The target was the transporter associated domain-containing protein from Pontibacter populi.

Target sequence: DEVDEPELVRRDDGSFLVSGSIEVRELNRELRQELIGRDPDNYATLAGFISYTFGKLPATGEKFTHNGYEMEIVDMDGLRIDKVLLKQISQ

Starting minibinder sequence: SREAQRSALVDEVLALVRELHRAMHAVANPERFRNNPEIREVRSRIMKVLMAAAQPDTTDPELDELEAKRAGLKVRLEEAVARAQQ

Here is the predicted structure of the unmutated complex.
Amino acid sequence: DEVDEPELVRRDDGSFLVSGSIEVRELNRELRQELIGRDPDNYATLAGFISYTFGKLPATGEKFTHNGYEMEIVDMDGLRIDKVLLKQISQ
Amino acid sequence: SREAQRSALVDEVLALVRELHRAMHAVANPERFRNNPEIREVRSRIMKVLMAAAQPDTTDPELDELEAKRAGLKVRLEEAVARAQQ
């Protein structure tokens, strides 16, 4: 019944709600910047990047900072990062 | 304004997500809680409302409908959590 939901949605305040399954290439393209450097041997998705870079299974509500963005884990589906809120850090 | 209403709706839906995860962490068996069919259904609907509410081109009638869905999902979540916690 429902069609696939979008992998990235820009909010009015400039933040983004992003699926953890979004590929890094697509995320960078959508943001028009290389937010996450490509490293295909170690990760291909936003979720993979977060797990790889921060070295642990995150919890909902946990926040990480990378390249001027705050990445908040909004939702976990079991061990999988399902939704991430990206906010650009003003300072 | 409608931008403020949309932003508030998204924040309220995020609050439901946080409520769900607090409940999961409060139970003895989080995996059983997460796999509970009623909990999974409510979570799925909350996520759909979240992504729909966050879209900047959502019309005024759609926002009103999503607000109604959020209110109903809050009740469903509370009931599902109560049943799942025993």

All structures and binding effects described here were computed, not measured.

## Round 1: Val17 and Leu50

The first variant put glutamate in place of Val17 and methionine in place of Leu50, and its predicted interaction with the target suffered greatly. Binder Val17, on helix 1, had rested against target Asp75, and binder Leu50, on helix 3, against target Leu17. The variant could not be placed reliably on the target. A carboxylate beside Asp75 may have been repelled, although the mutations were not tested separately. The starting design remained the template, the best design so far and the basis for the next round.

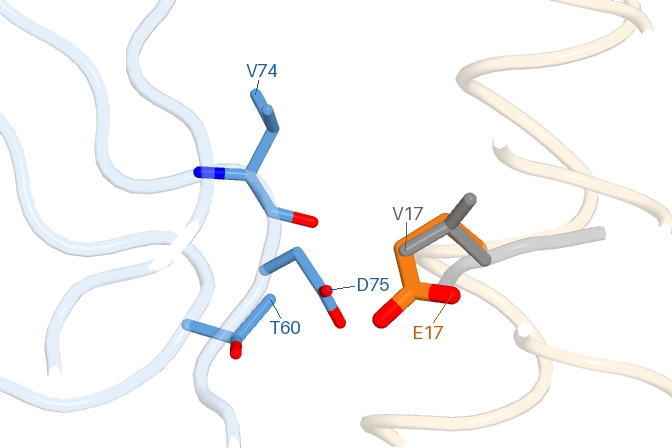
Glutamate (orange) in place of Val17 (gray), with target Thr60, Val74 and Asp75 in blue. In every panel, a dashed line is a polar contact in that particular model; the text goes by what most predictions agree on, which may be fewer bonds.

## Round 2: Arg43 and Ala54

Were glutamate adopted in place of Arg43 and aspartate in place of Ala54, the target was expected to be held far more weakly. Arg43 had formed salt bridges, pairings of opposite charges, with target Asp75 and Asp82, while Ala54 only grazed the surface around target Val9. No dependable complex emerged. Reversing the charge that faced those aspartates plausibly turned attraction into repulsion.

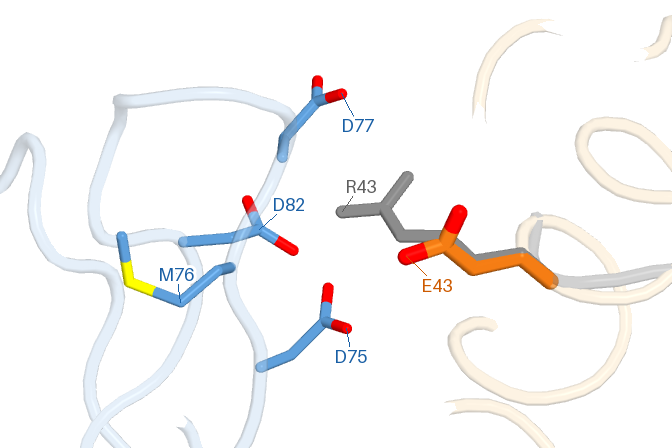
Glutamate in place of Arg43, overlaid on the earlier design's pose, with target Asp75, Asp77 and Asp82.

## Round 3: Pro56

Consider tyrosine in place of Pro56. It hurt predicted binding. The proline sat in a binder loop, just brushing target Val9, Arg10 and Asp12, and the variant's position was uncertain. Such faint contacts do not explain the loss, though proline's rigid ring may have helped shape the loop.

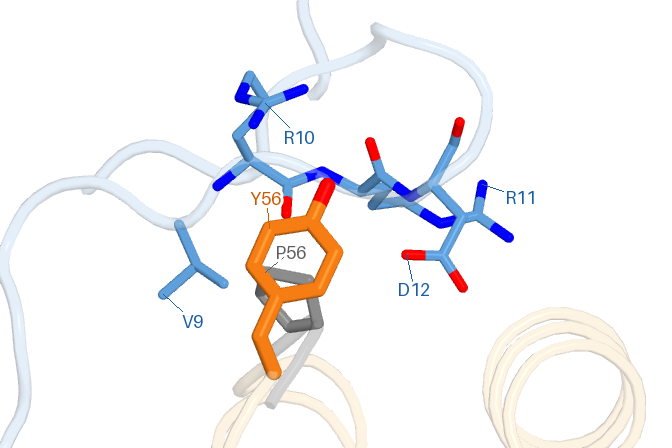
Tyrosine in place of Pro56, with target Val9, Arg10, Arg11 and Asp12.

## Round 4: Glu3, Ser7, Arg34 and Leu50

With proline in place of Glu3, asparagine in place of Ser7, glutamine in place of Arg34 and methionine in place of Leu50, the modelled interface became stronger. On helix 1, Glu3 had held a negative charge near target Asp12, whereas the neutral Pro3 packed against it. Asn7, like the serine, made only glancing contact. On helix 2, Gln34 traded the arginine's packing on target Gly78 for a hydrogen bond to the backbone of target Met76. Met50 kept the contact with target Leu17 and also reached Val74 and Lys83.

Relieved repulsion and broader packing were both plausible causes, but no single mutation could be credited. The presence of Met50 here did suggest that Glu17 had been the trouble in round 1. This variant became the template.

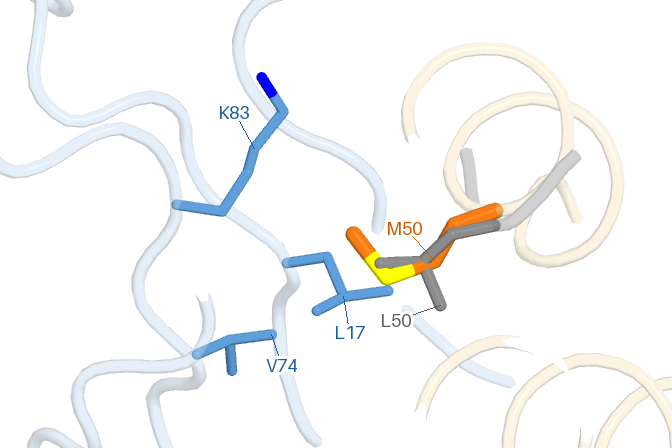
Methionine in place of Leu50, with target Leu17, Val74 and Lys83.

## Round 5: Pro3 and Arg43

Tyrosine in place of Pro3, together with lysine in place of Arg43, made predicted binding weaker. In the template, Pro3 lay against target Asp12, and Arg43 bridged target Asp75, Asp77 and Asp82. The variant had no well-defined placement. Lysine keeps the positive charge but lacks arginine's broad guanidinium group, which can engage several carboxylates at once. The bulky tyrosine could also have been responsible.

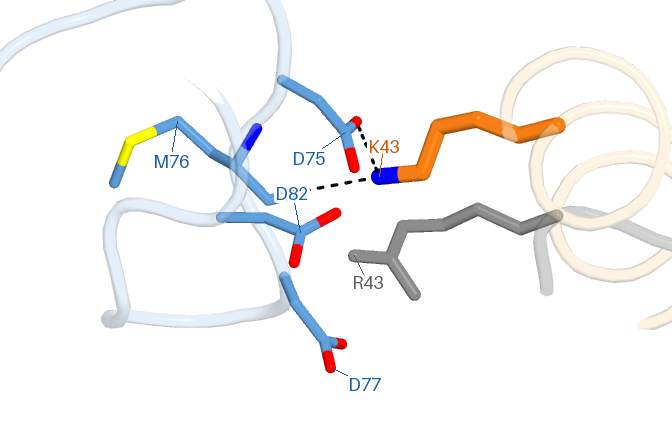
Lysine in place of Arg43, with target Asp75, Asp77 and Asp82.

## Round 6: Gln34 and Arg43

With arginine installed in place of Gln34 and lysine in place of Arg43, the design was predicted to be an inferior binder. It gave up the glutamine that had bonded to the backbone of target Met76, and its own contacts could not be established. Lys43 was common to this setback and the previous one, hinting that charge alone was not enough there, although it was never tested by itself.

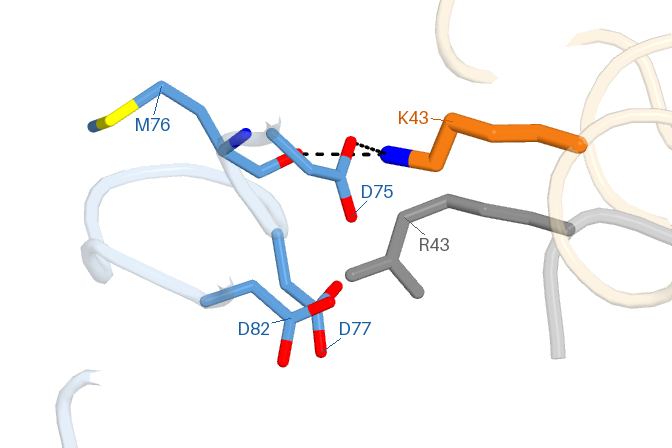
Lysine in place of Arg43, beside target Asp75, Met76, Asp77 and Asp82.

## Round 7: Val17 and Met51

When isoleucine was put in place of Val17 and histidine in place of Met51, the computed interaction suffered badly. In this template Val17 touched target Val74, while Met51 nestled among target Glu5, Val9, Leu17 and Lys83. No convincing bound arrangement was found. A rigid, polar ring may have been a poor substitute for methionine, whose flexible nonpolar chain can mould itself to an uneven surface.

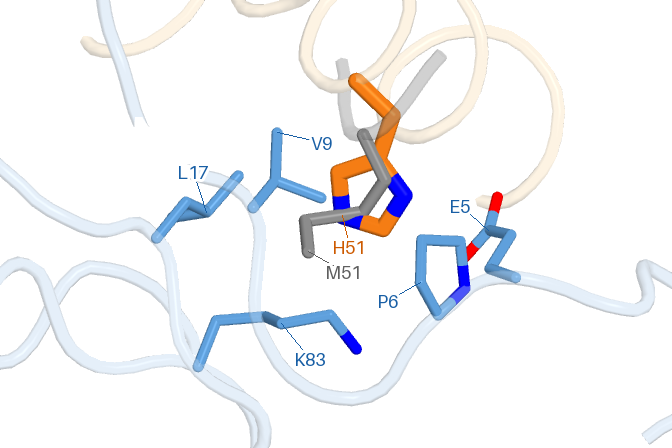
Histidine in place of Met51, with target Glu5, Val9, Leu17 and Lys83.

## Round 8: Arg6

Were glutamine adopted in place of Arg6, the target was predicted to be held more weakly. Arg6, early in helix 1, had formed a salt bridge with target Asp12, and without it the binder's placement became unreliable. Glutamine can donate hydrogen bonds but carries no charge, so this lone mutation suggested that the charge pairing mattered.

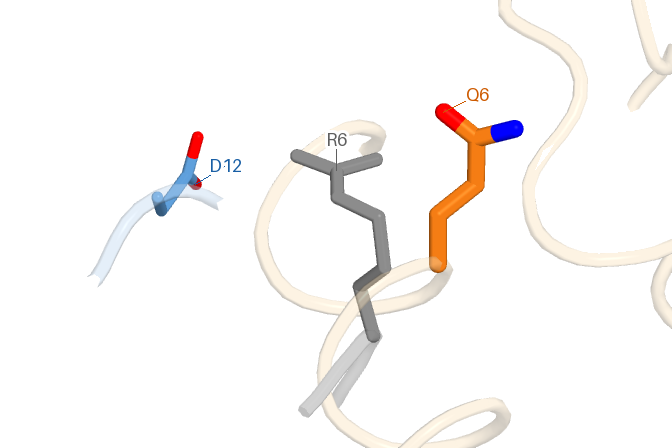
Glutamine in place of Arg6, with target Asp12.

## Round 9: Arg6 and Val10

Now take asparagine in place of Arg6 and glutamate in place of Val10. Together they hurt predicted binding severely. The arginine that paired with target Asp12 was gone, as was the valine that leaned on target Arg11, and no trustworthy complex resulted. Glutamate might seem a natural partner for Arg11, but an arginine also offers a nonpolar stem for packing, and extra negative charge near target Asp12 may have been unwelcome.

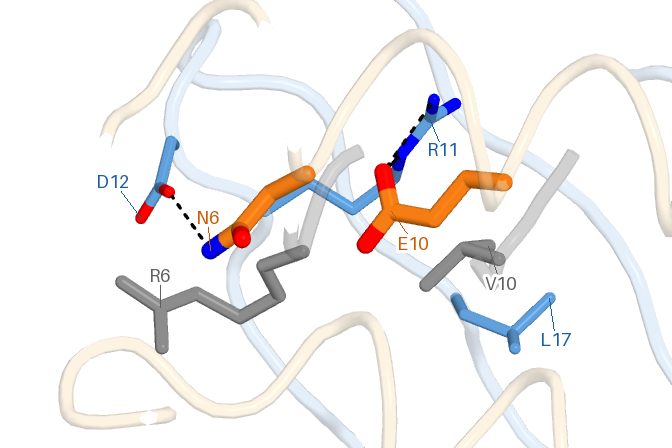
Glutamate in place of Val10 and asparagine in place of Arg6, with target Arg11, Asp12 and Leu17.

## Round 10: Val17

With isoleucine in place of Val17, the modelled interface became weaker. Valine had fitted against target Val74, and just one extra carbon left the binding arrangement uncertain, suggesting little spare room. The loss was smaller than in round 7, which implied that His51 had done additional harm there.

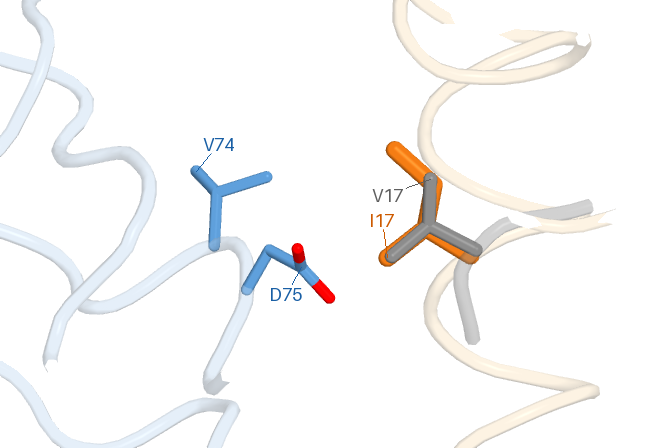
Isoleucine in place of Val17, with target Val74 and Asp75.

## Round 11: Arg18

Proline in place of Arg18 made computed binding weaker. The arginine had formed a salt bridge with target Glu72, whereas the proline made no lasting contact. Proline also lacks the backbone amide hydrogen needed within a helix, so it may have distorted helix 1. That cost is much smaller in a helix's first turn, where binder Pro3 sat.

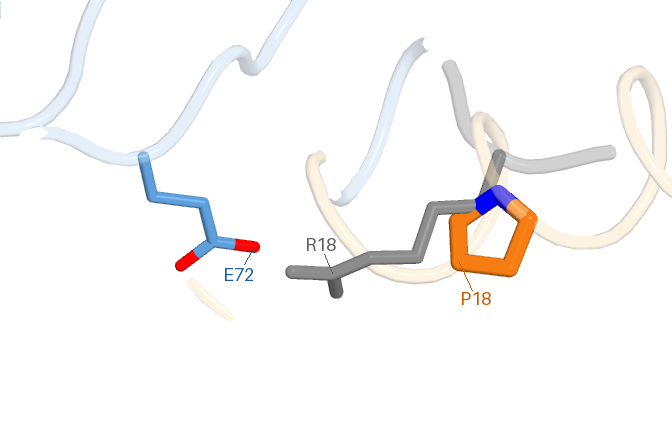
Proline in place of Arg18, with target Glu72.

## Round 12: Arg6 and Met47

For the variant with asparagine in place of Arg6 and arginine in place of Met47, the predicted interaction suffered greatly. Met47, on helix 3, had lain against target Asp75. An arginine might have paired with that aspartate, but no reliable placement emerged. It may instead have crowded binder Arg43, a helical turn away, although losing the bridge from Arg6 to target Asp12 confounded the comparison.

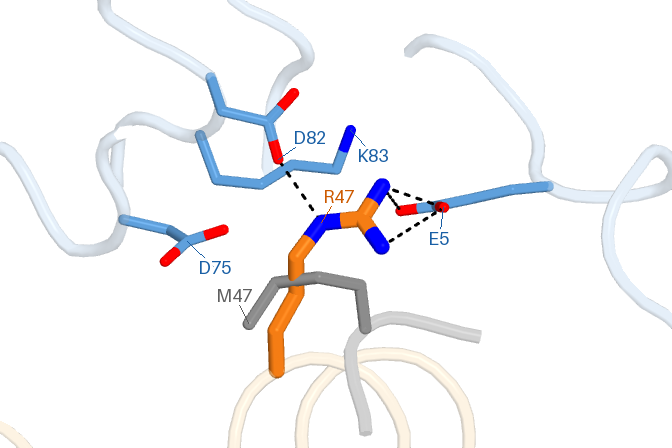
Arginine in place of Met47, with target Glu5, Asp75, Asp82 and Lys83.

## Round 13: Met50

Were histidine adopted in place of Met50, the target was expected to be held far more loosely. Methionine had stretched across target Leu17, Val74 and Lys83, and the histidine variant found no clear position. This patch had accommodated both leucine and methionine, so the likely difficulty was burying a polar ring against a largely hydrophobic surface.

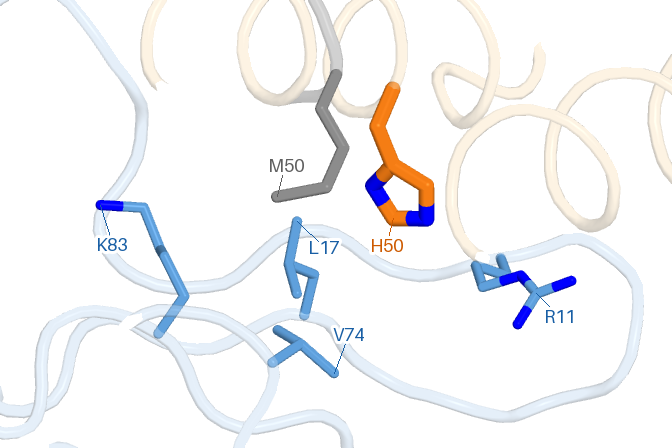
Histidine in place of Met50, with target Arg11, Leu17, Val74 and Lys83.

## Round 14: Arg40 and Met50

Consider methionine in place of Arg40 and isoleucine in place of Met50. The pair hurt predicted binding greatly and left the complex ill defined. The first mutation removed the charge that paired with target Asp77. The second offered target Leu17, Val74 and Lys83 a shorter, branched side chain, perhaps without methionine's reach. Either could have driven the loss.

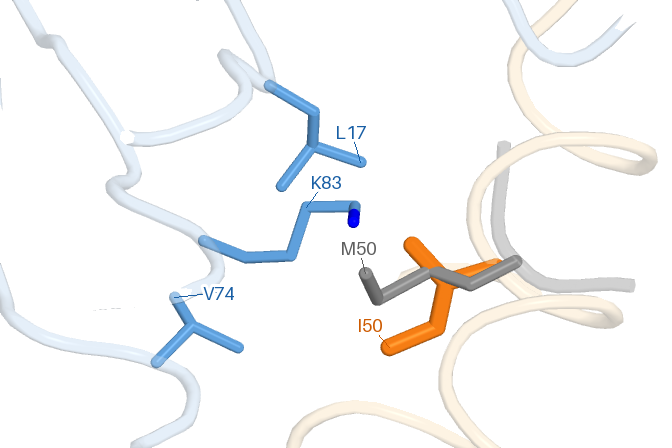
Isoleucine in place of Met50, with target Leu17, Val74 and Lys83.

## Round 15: Met47 and Gln85

With leucine installed in place of Met47 and asparagine in place of Gln85, the design was predicted to be a far superior binder. Leu47 rested on target Asp75 just as methionine had, and position 85, on helix 4, had no persistent contact before or after. The contacts therefore did not explain the gain. Leucine has fewer rotatable bonds and may have lost less freedom on binding, but its effect was not isolated. Both mutations entered the template.

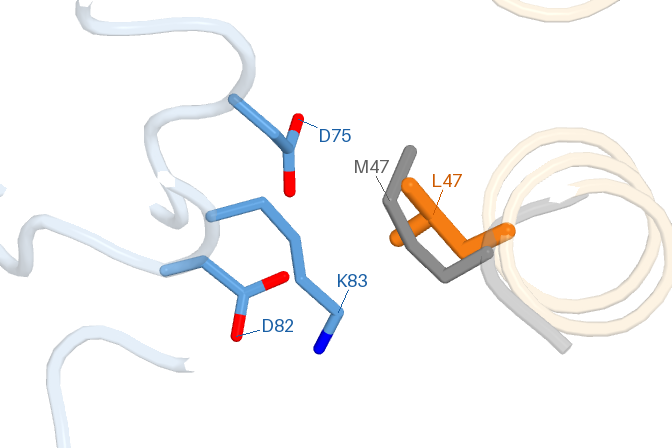
Leucine in place of Met47, with target Asp75, Asp82 and Lys83.

## Round 16: Asn7 and Met51

With valine in place of Asn7 and phenylalanine in place of Met51, the computed interface became much weaker. In the new template, Asn7 made both a backbone hydrogen bond and a further hydrogen bond to target Arg11, and it touched target Asp13. Valine, with no polar side chain, kept only the backbone bond. Phe51 still met target Val9, Leu17 and Lys83 but lost Glu5.

Nearby, binder Met50 lost target Lys83, and binder Gln55 shifted from target Pro6 to Val9. The stiff ring may have disturbed its neighbours, adding to the cost of the missing hydrogen bond.

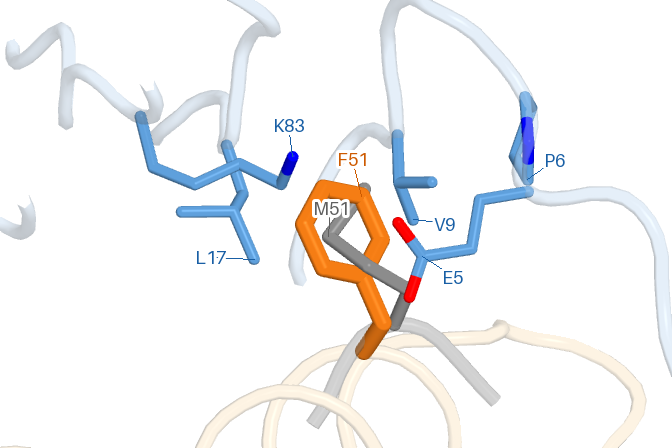
Phenylalanine in place of Met51, with target Glu5, Pro6, Val9, Leu17 and Lys83.

## Round 17: Leu14

Methionine in place of Leu14 made predicted binding stronger. Both side chains reached from helix 1 to target Val74, so the differences lay around them. Binder Val17 moved from target Val74 to Asp75, binder Met50 gained contact with Val74, and binder Gln55 exchanged target Pro6 for Val9. The unbranched methionine may have let helices 1 and 3 settle more snugly around Val74. This variant became the template.

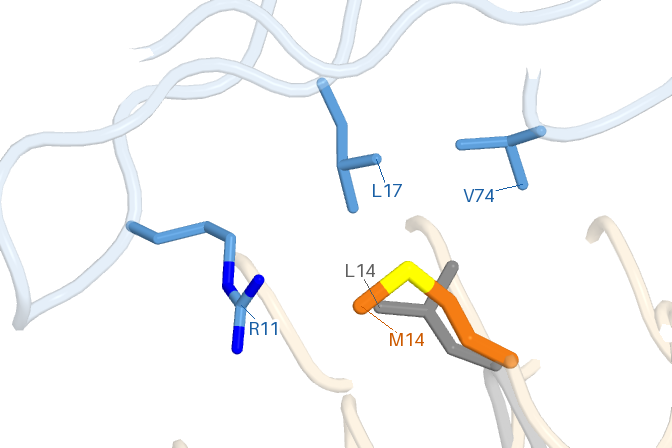
Methionine in place of Leu14, with target Arg11, Leu17 and Val74.

## Round 18: Gln34, Arg43, Leu47 and Lys48

This variant carried valine in place of Gln34, lysine in place of Arg43, arginine in place of Leu47 and valine in place of Lys48, and its predicted interaction suffered heavily. Gln34 by now only skimmed target Gly78, but Arg43 bridged the target's aspartate cluster, Leu47 lay on target Asp75, and Lys48 paired with target Glu2. No credible complex formed. Lys43 and Arg47 had both appeared in earlier setbacks, though the blame could not be apportioned.

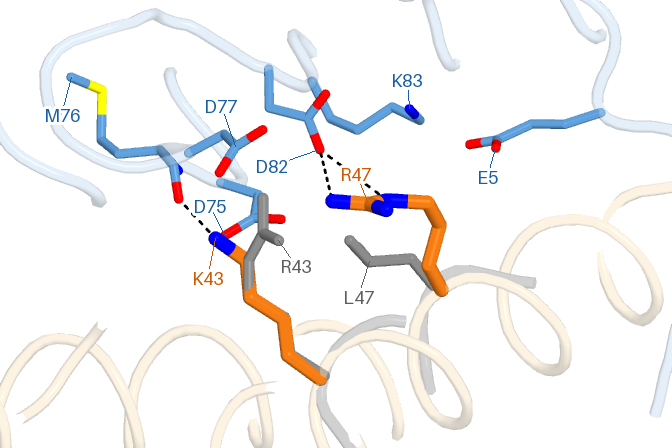
Lysine in place of Arg43 and arginine in place of Leu47, with target Asp75, Asp77, Asp82 and Lys83.

## Round 19: Pro3, Asn7, Arg18 and Ala54

Were alanine adopted in place of Pro3, threonine in place of Asn7, isoleucine in place of Arg18 and arginine in place of Ala54, the target was expected to be held far more weakly. The replaced residues had respectively touched target Asp12, hydrogen-bonded to target Arg11, paired with target Glu72 and sat against target Val9. The variant's placement was unresolved. Lost polar contacts may have combined with a poor fit for arginine in alanine's small space.

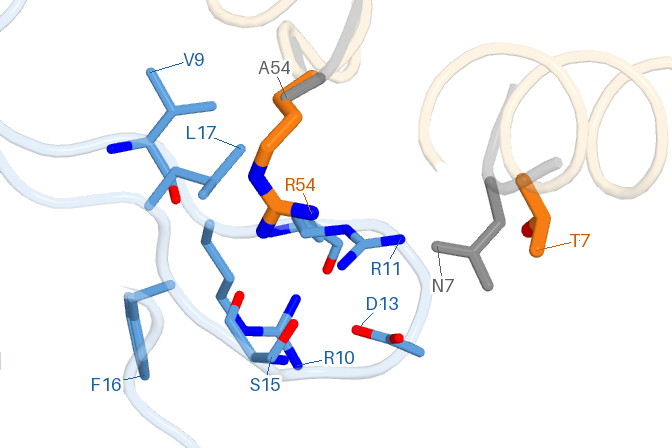
Arginine in place of Ala54 and threonine in place of Asn7, overlaid on the earlier design's pose, with target Val9, Arg11, Asp13 and Leu17.

## The best design and what the target favored

The best design was the template from round 17, predicted to bind far better than the start through a confidently modelled interface. It carried Pro3, Asn7, Met14, Gln34, Leu47, Met50 and Asn85.

Final sequence: SRPAQRNALVDEVMALVRELHRAMHAVANPERFQNNPEIREVRSRILKVMMAAAQPDTTDPELDELEAKRAGLKVRLEEAVARANQ

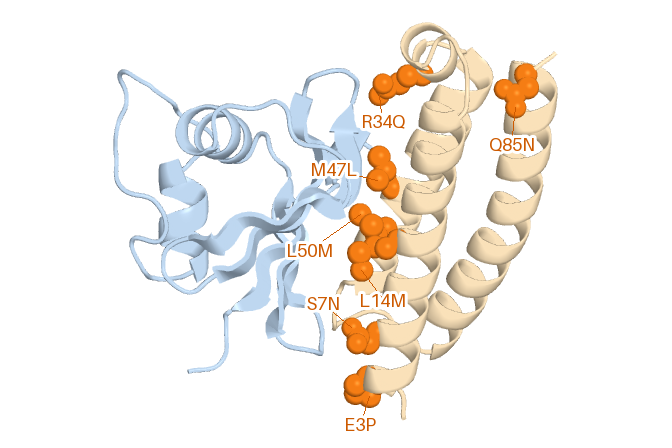
The final complex, with the target pale blue, the binder pale orange and side chains that differ from the start as orange spheres.

The predictions favored a nonpolar centre laid across the target's strands at Val9, Leu17 and Val74. On the binder, this meant flexible methionines at 14, 50 and 51, flanked by the compact Val10, Val17 and Ala54, with Leu47 against target Asp75.

Around that centre they favored complementary charges: binder Arg43 facing target Asp75, Asp77 and Asp82, and binder Arg6, Arg18, Arg40 and Lys48 facing target Asp12, Glu72, Asp77 and Glu2, respectively. Neutral binder Pro3 also lay against Asp12. Target Arg11 was met by hydrogen bonds from binder Asn7 and a salt bridge from binder Asp11, while binder His21 hydrogen-bonded to target Thr60 and Asp75. Neither Asp11 nor His21 was ever varied.

Single mutations in the binder argued against extra bulk at 17, a polar ring at 50, loss of the charge at 6, proline at 18 and tyrosine at 56. Less directly, the predictions for combined mutations disfavored acids at 10, 17, 43 and 54, lysine at 43, arginine at 47 or 54, and rings at 51.